A minibinder against the bacterial phosphatase KdsC

The starting design was a 64-residue minibinder that had no dependable predicted position on its target, the bacterial 3-deoxy-D-manno-octulosonate 8-phosphate phosphatase KdsC. All structures and binding effects described here were computed, and none was measured.

Target sequence: MNYDIKKIKLVATDADGVLTDGKIFYGENGRQCKNFSVKDGMAFKMLKAAGLKSIIISGKKTGILEKRVSDIDVDFVFENTEDKMKVLKHLCKRYKINMEEVCYMGDDILDIPVLESVGFSVAPRDACEDVKNIVKYVVSKNSGKDAFRECVEIIIKSQGKWKKILEDCLQF

Starting binder sequence: MKDYRIKKPTIYKKDNIFVVTINFPNGKKITIIIDSSDDDEAFDIVFEIIDEIERKLKEFDLKS

In silico complex, binder last:
Amino acid sequence: MNYDIKKIKLVATDADGVLTDGKIFYGENGRQCKNFSVKDGMAFKMLKAAGLKSIIISGKKTGILEKRVSDIDVDFVFENTEDKMKVLKHLCKRYKINMEEVCYMGDDILDIPVLESVGFSVAPRDACEDVKNIVKYVVSKNSGKDAFRECVEIIIKSQGKWKKILEDCLQF
Amino acid sequence: MKDYRIKKPTIYKKDNIFVVTINFPNGKKITIIIDSSDDDEAFDIVFEIIDEIERKLKEFDLKS
């Protein structure tokens, strides 16, 4: 393996096409609906319990993402962001970490510059083929159907933290 | 004990306008608007403001 998951300190993800299945339901008057995975929501809490930072970087701004963010334990959210690389570099400066300590999960060709720059690049199983060919890991689950949760579990388990996370998140 | 760290800072950018929403442990929030044509400067200002707010919250907790 040419990457070290044990070094990861920050986990960043796109929203659409990772946390959602990338589908948009349009209602009358132009309202939109999106589906999120409950298990992905718990994954943010798991990251916090493991001492890892979590970030959502979205190219769009919608009230739907704002509502979802209110339900989860994410550390930072960046909306309407075209230059995701700049955001990650500023977060690295703030947390005093290197890009090799960053995990990024993305699904489409616009994510490729970021995916090539991070220490652990991950894609959902249903990501486009160009993305899957360049990431370090493709999870077994589809976007919006626990793909992010699987990624988080891999990181936490690789760091030897899974038992502690189960105890902390289940309050036993 | 109350958690004095701010939570879920959200940064939205449109043109030269950065809108920063900062959430406090008591459920209240503030919105800060930064007008800057230099994205690097704007991010530095945002993070400096967040750091200063967290520092001030620690000071108030210690004095109470």

Each trial made one or more replacements in the binder's first strand or first helix and was compared with the baseline, the best design up to that point.

The first trial, F43N, put a small polar amide in place of an aromatic ring on the binder's helix. F43 had no established partner on the target. Predicted affinity fell. The variant also failed to settle on a site, so contacts could not explain the loss.

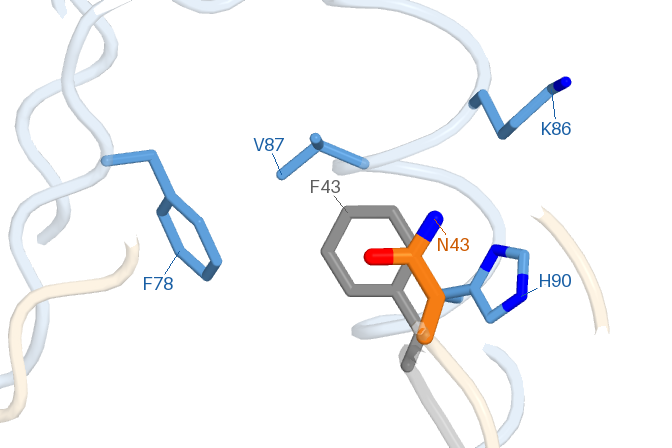
F43N with target F78, K86, V87 and H90; close-ups show the old side chain in gray, the new one in orange and target residues in blue. These views use one predicted model apiece and draw its polar contacts as dashes; the text counts only contacts that most of the models share.

K14E reversed a charge on the binder's strand, where K14 likewise had no defined contact. Predicted affinity was essentially unchanged, and the starting design remained the baseline. E14 only grazed target N80, probably too lightly to anchor the binder.

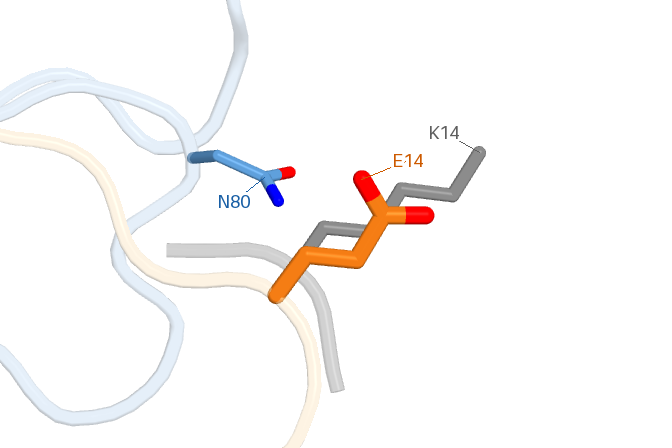
K14E beside target N80.

K8R/Y12V/F43Y altered two strand residues and one helix residue, none of which had a reliable contact. Predicted affinity rose sharply, and this became the baseline. The binder now had a defined position, with its strand paired along the target strand F76 to E79 and its helix against the target helix carrying K86 to R94. R8 lay against target V69, S70 and V74 and hydrogen-bonded to the V69 backbone. V12 met target K61, while Y43 rested on target F78, K86, V87 and H90. Arginine and tyrosine both combine packing surface with a polar tip, which may suit these partly polar patches, but no single replacement could be credited.

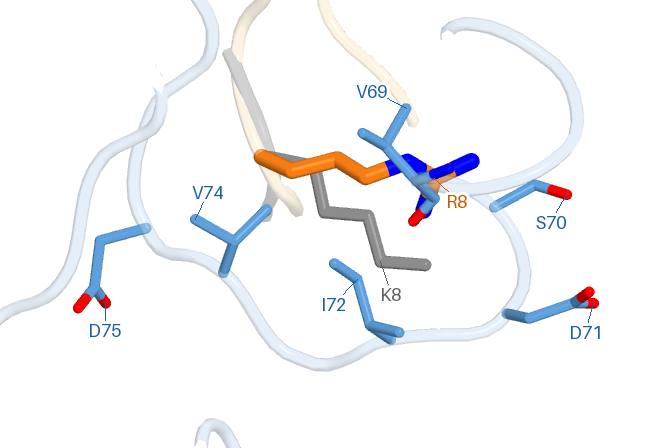
K8R with target V69, S70, D71, I72, V74 and D75.

V12L/Y43F/F47K changed the valine against target K61, the tyrosine over target F78, K86, V87 and H90, and a phenylalanine lying among target F76, F78, H90, L91 and R94. Predicted affinity decreased greatly, and the baseline stood. The binder no longer held a consistent position. A lysine in a largely hydrophobic site beside a positive arginine was a plausible cause, although the other two replacements may have contributed.

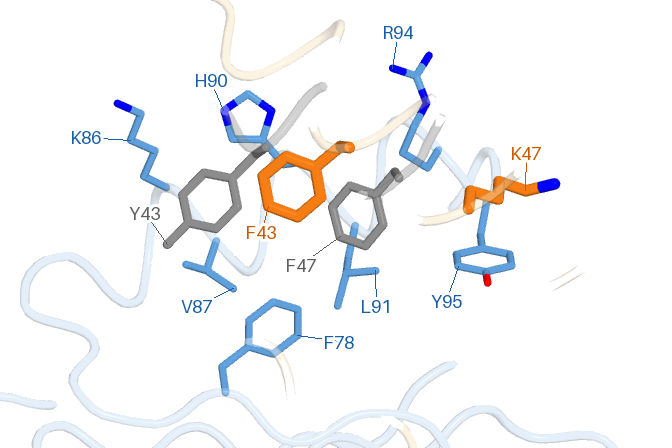
Y43F and F47K with target F78, K86, V87, H90, L91, R94 and Y95.

P9V replaced a proline in the binder's strand that touched target F76 and made a backbone hydrogen bond with target V77. A large increase in predicted affinity followed, making this the new baseline. V9 kept those interactions and added a backbone hydrogen bond with target D75, while binder R8 lost touch with target S70 and binder F47 with target F78. Proline lacks an amide hydrogen to donate, whereas valine has one and favors an extended backbone. The gain therefore probably came from more complete pairing of the two strands.

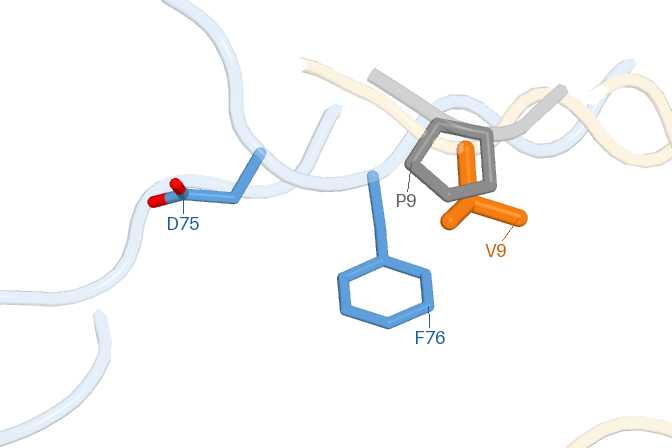
P9V next to target D75 and F76.

T10I/I11V/K13R continued along the same strand. T10 leaned on target V77, I11 touched target F78 and paired its backbone with V77 and E79, and the K13 backbone bonded to target E79 and N80. Predicted affinity held steady, and the replacements were not kept. All three new residues reproduced the old contacts, with small adjustments elsewhere. Backbone bonds dominated this stretch, which probably explains its tolerance of these side chains.

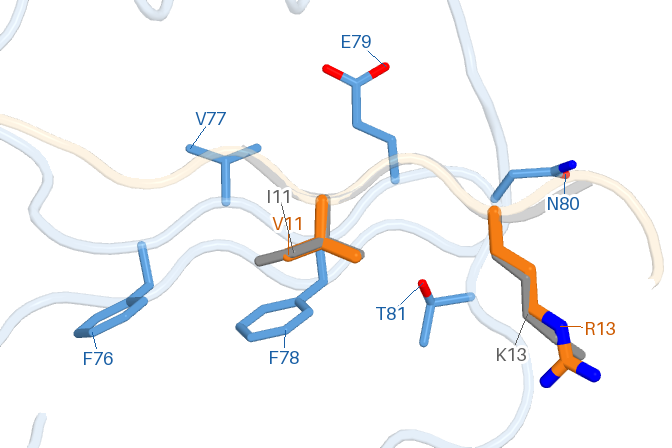
I11V and K13R along target F76 to T81.

K14E was then tried on the current baseline, where K14 just brushed target N80. There was no appreciable change in predicted affinity, so lysine stayed. E14 came only faintly into contact with target K61 and N80, apparently too peripheral for its charge to matter.

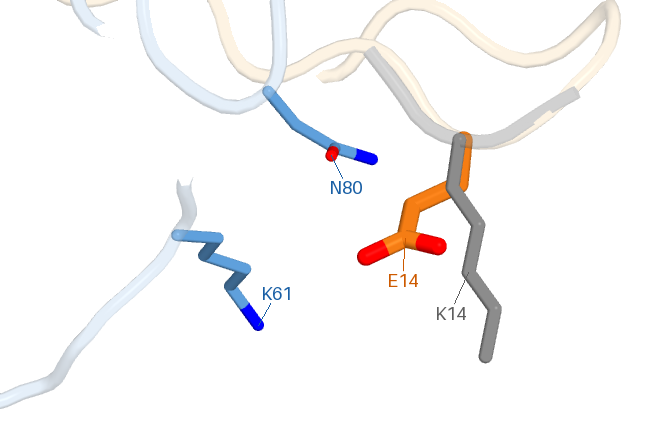
K14E near target K61 and N80.

In R8V/T10Q/D51W, the outgoing arginine lay across target V69, V74 and V77, the threonine touched V77, and the aspartate on the binder's helix formed a salt bridge with target R94. Predicted affinity fell steeply, and the variant was set aside. The binder had shifted: its K7 now paired with target V77 and its V9 with target E79, while the bonds from V9 to target D75 and from I11 to target V77 disappeared. Q10 hydrogen-bonded to target E66 and E79, and W51 lay against target F76, L91 and R94. These new contacts seemingly could not compensate for a strand that had slipped out of register.

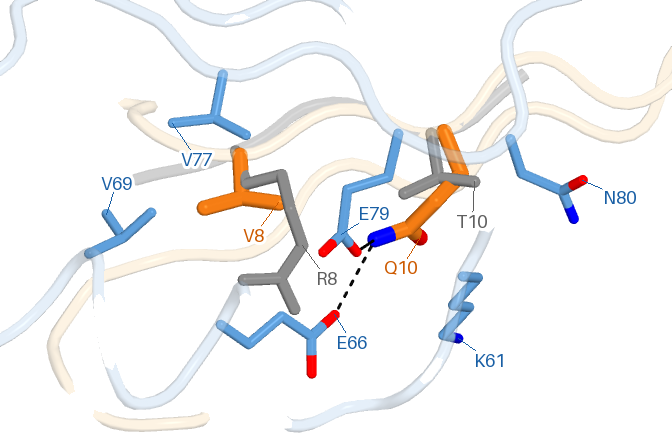
R8V and T10Q with target K61, E66, V69, V77, E79 and N80, the old binder laid onto the new pose.

R8V/T10W/E54Y again replaced the residues over the target's valines, together with binder E54, another salt-bridge partner of target R94. Predicted affinity decreased, leaving the baseline in place. V8 still reached target V69 and V74 but not V77. W10 spread over target L65, E66, V69, V77 and E79 and hydrogen-bonded to E79, while Y54 found no lasting partner. The shorter side chain at position 8 or the lost charge pair may have outweighed the tryptophan's extra surface.

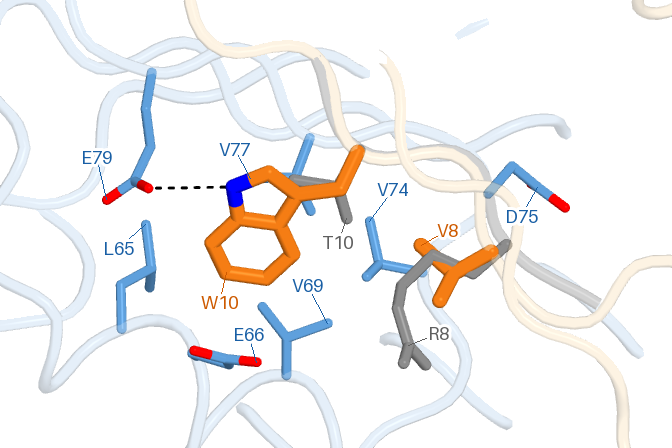
R8V and T10W with target L65, E66, V69, V74, D75, V77 and E79.

K13R was next made alone, at the residue whose backbone bonded to target E79 and N80. Predicted affinity stayed level, and K13 was retained. Arginine made the same bonds, as expected for interactions that do not use the side chain.

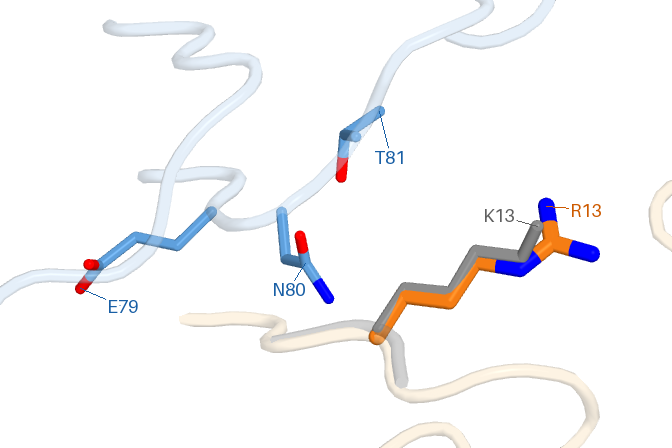
K13R beside target E79, N80 and T81.

K7M/T10V/D51Q replaced a lysine skimming target V74 and D75, the threonine on target V77 and the aspartate paired with target R94. The result was a fall in predicted affinity, and none was adopted. M7 remained marginal and V10 still touched V77. Q51 lay against target R94 and Y95 and bonded to the R94 backbone. Besides the salt bridge at position 51, those from binder E54 to target R94 and from binder D44 to target K93 were lost. This wider rearrangement along the helix may have been costly, though its cause was not isolated.

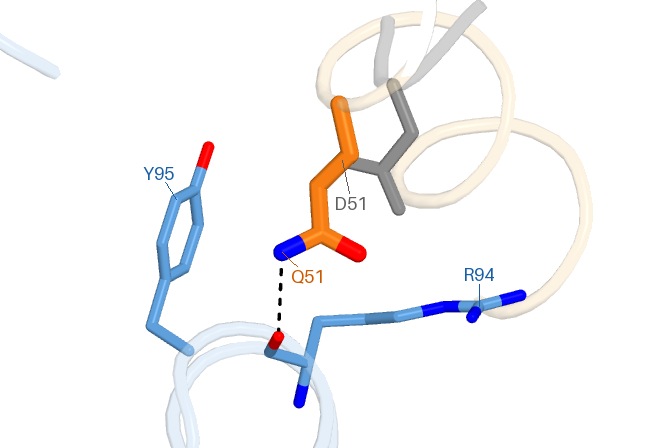
D51Q with target R94 and Y95.

D51A on its own removed the carboxylate that paired with target R94. Predicted affinity hardly moved, and the baseline kept D51. Alanine simply rested against the arginine. That salt bridge thus appeared dispensable, perhaps because exposed charges are already well solvated by water, and its loss alone was unlikely to explain the earlier decreases.

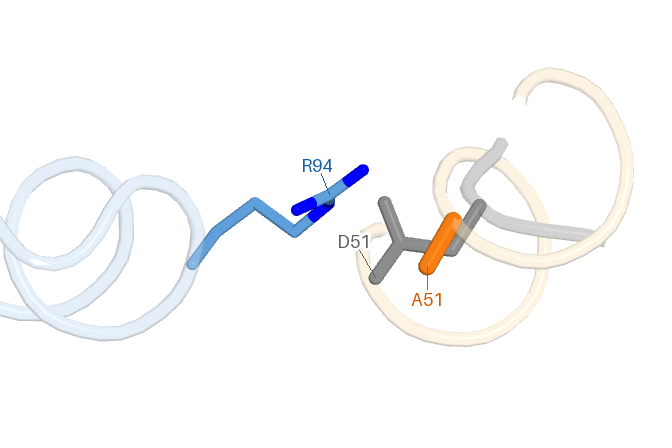
D51A beside target R94.

T10I, now by itself, exchanged the threonine on target V77 for a hydrophobic residue that is also branched. Predicted affinity remained about the same, so T10 stayed. I10 touched the same valine, while binder R8 traded its contact with target V74 for a hydrogen bond to the target I72 backbone. The threonine hydroxyl seemed unnecessary, and the added bulk found no new partner.

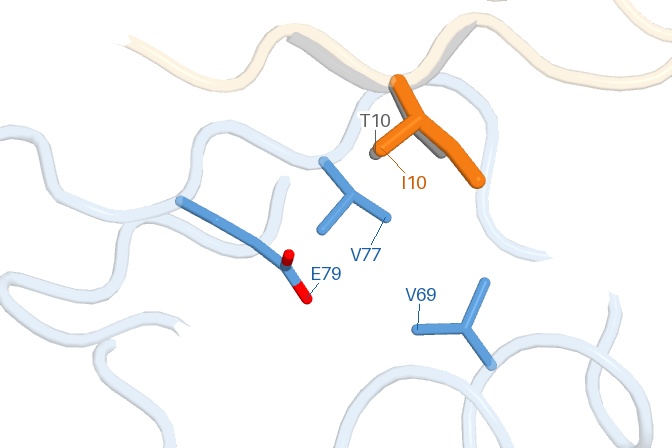
T10I with target V69, V77 and E79.

K13A/F47L/D51N changed the lysine whose backbone met target E79 and N80, the ring among target F76, H90, L91 and R94, and the aspartate facing R94. Predicted affinity dropped markedly, and the baseline was unaltered. A13 preserved the backbone bonds, L47 had the same neighbors as phenylalanine, and N51 scarcely reached R94. Since position 51 had tolerated alanine and position 13 bound through its backbone, F47L was the likeliest cause, though unproven. Leucine may fill the site less well than a flat ring.

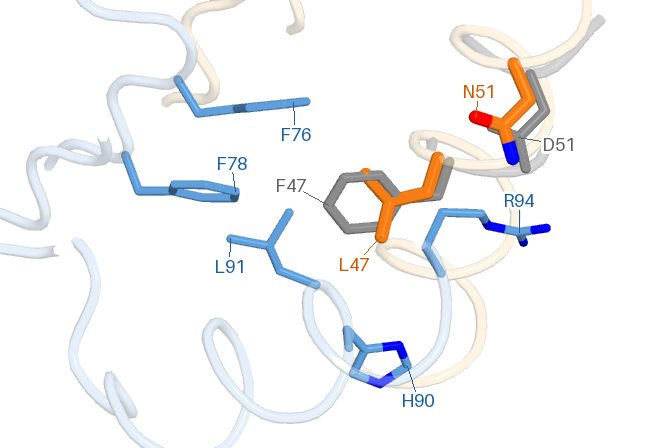
F47L and D51N with target F76, F78, H90, L91 and R94.

D44N neutralized a binder helix residue that hydrogen-bonded to target H90 and formed a salt bridge with target K93. Predicted affinity showed no real change, and D44 remained. N44 had only glancing contact with either partner, suggesting that these polar interactions also contributed little.

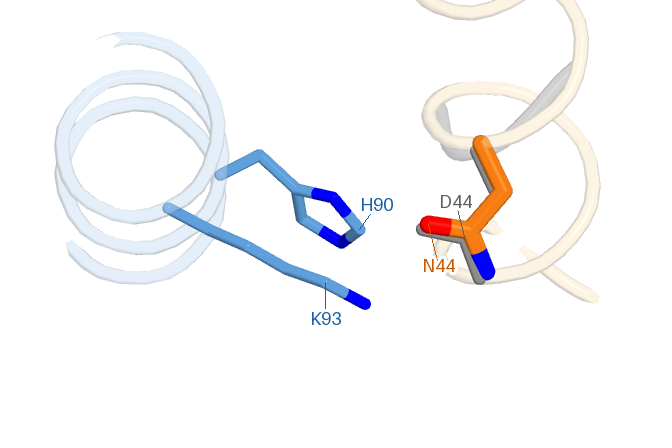
D44N near target H90 and K93.

K7I/R8W/V9E replaced the lysine at the fringe of target V74 and D75, the arginine on the target's valines, and the valine that touched target F76 and paired with D75 and V77. Predicted affinity decreased substantially, so the variant was not carried forward. I7 stayed peripheral. W8 met target V69 and D75 but missed V74 and V77, and binder T10 also lost V77. E9 kept the backbone bonds but brought a charge against F76 and near the acidic D75. Poorer coverage of the valines or the misplaced charge could each have been responsible.

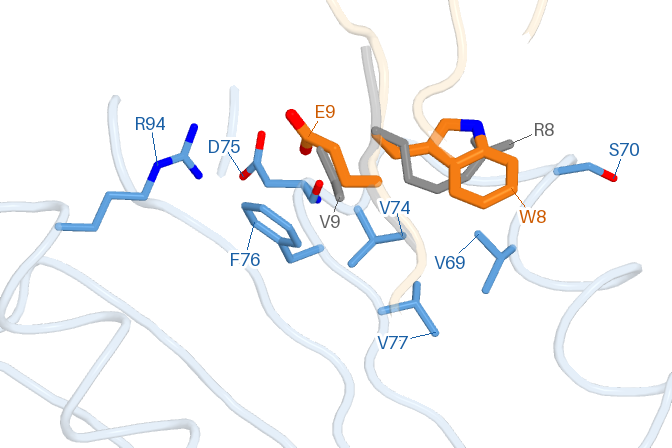
R8W and V9E with target V69, S70, V74, D75, F76, V77 and R94.

F47Y added only a hydroxyl to the ring among target F76, H90, L91 and R94. Predicted affinity fell by a large margin, and phenylalanine was kept. Y47 had the same neighbors, but binder D40 and Y43 lost target K86, which formed a salt bridge with binder D39 instead. The hydroxyl probably fitted poorly in a snug, mostly nonpolar site and nudged the helix. Together with the lysine and leucine variants, this suggested a narrow preference for phenylalanine.

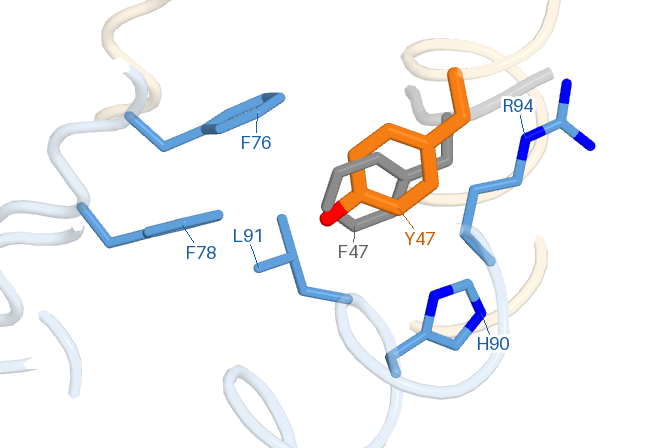
F47Y among target F76, F78, H90, L91 and R94.

K14R kept the positive charge at the residue skirting target N80. Predicted affinity was practically unaffected, and the baseline stood. Like glutamate before it, arginine merely brushed target K61 and N80, consistent with a position at the edge of the interface.

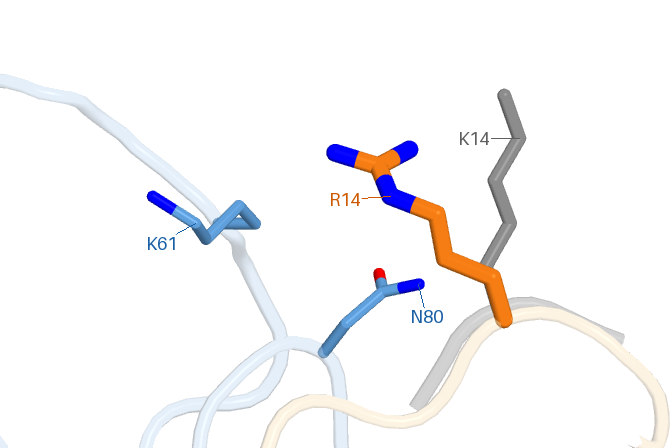
K14R near target K61 and N80.

R8Q/K13E/Y43R replaced the arginine on the target's valines, the lysine bonded through its backbone to target E79 and N80, and the tyrosine over target F78, K86, V87 and H90. There was a large decrease in predicted affinity, and the variant was dropped. Q8 still covered the valines and bonded to the backbone of target V69, I72 and V74, and E13 kept its backbone bonds. R43, however, touched only V87 and H90. Losing the ring and placing a positive charge near target K86 seemed the likeliest cause, although E13 also brought a negative charge toward target E79.

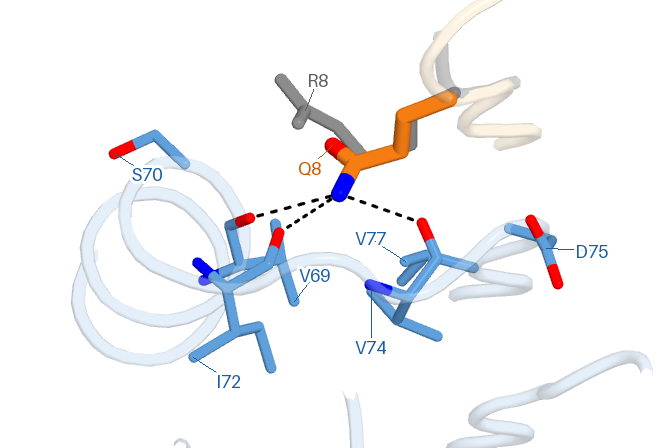
R8Q with target V69, S70, I72, V74, D75 and V77.

The best design overall carried K8R/P9V/Y12V/F43Y. Its predicted affinity was far above that of the start, and its interface was modelled with confidence.

Final binder sequence: MKDYRIKRVTIVKKDNIFVVTINFPNGKKITIIIDSSDDDEAYDIVFEIIDEIERKLKEFDLKS

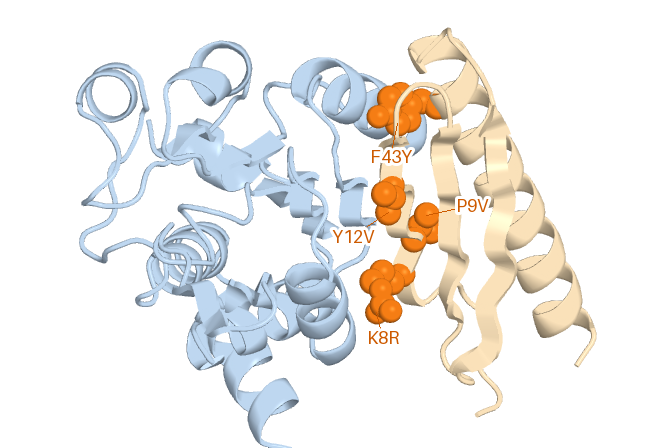
The final complex, with the target in pale blue, the binder in pale orange and the side chains that differ from the start as orange spheres.

The predictions favored a binder that paired a strand with target D75 to N80 and laid a helix over the adjoining hydrophobic surface. Binder positions 9, 11 and 13 supplied the backbone bonds, with valine much preferred to proline at 9. On the helix, position 47 called for phenylalanine against target F76, H90, L91 and R94, and even tyrosine was disfavored. The best design also had tyrosine at 43 over target F78, K86, V87 and H90, arginine at 8 across the target's valines and valine at 12 beside target K61, though these three were only ever changed in combination.

Conservative replacements were tolerated at binder positions 10, 11 and 13, as was either charge at 14, and the salt bridges from D44 and D51 could each be spared. The predictions argued against interrupting or shifting the strand pairing and against making position 47 more polar. Less directly, they disfavored charge at position 9 and the loss of the ring at 43 or 47.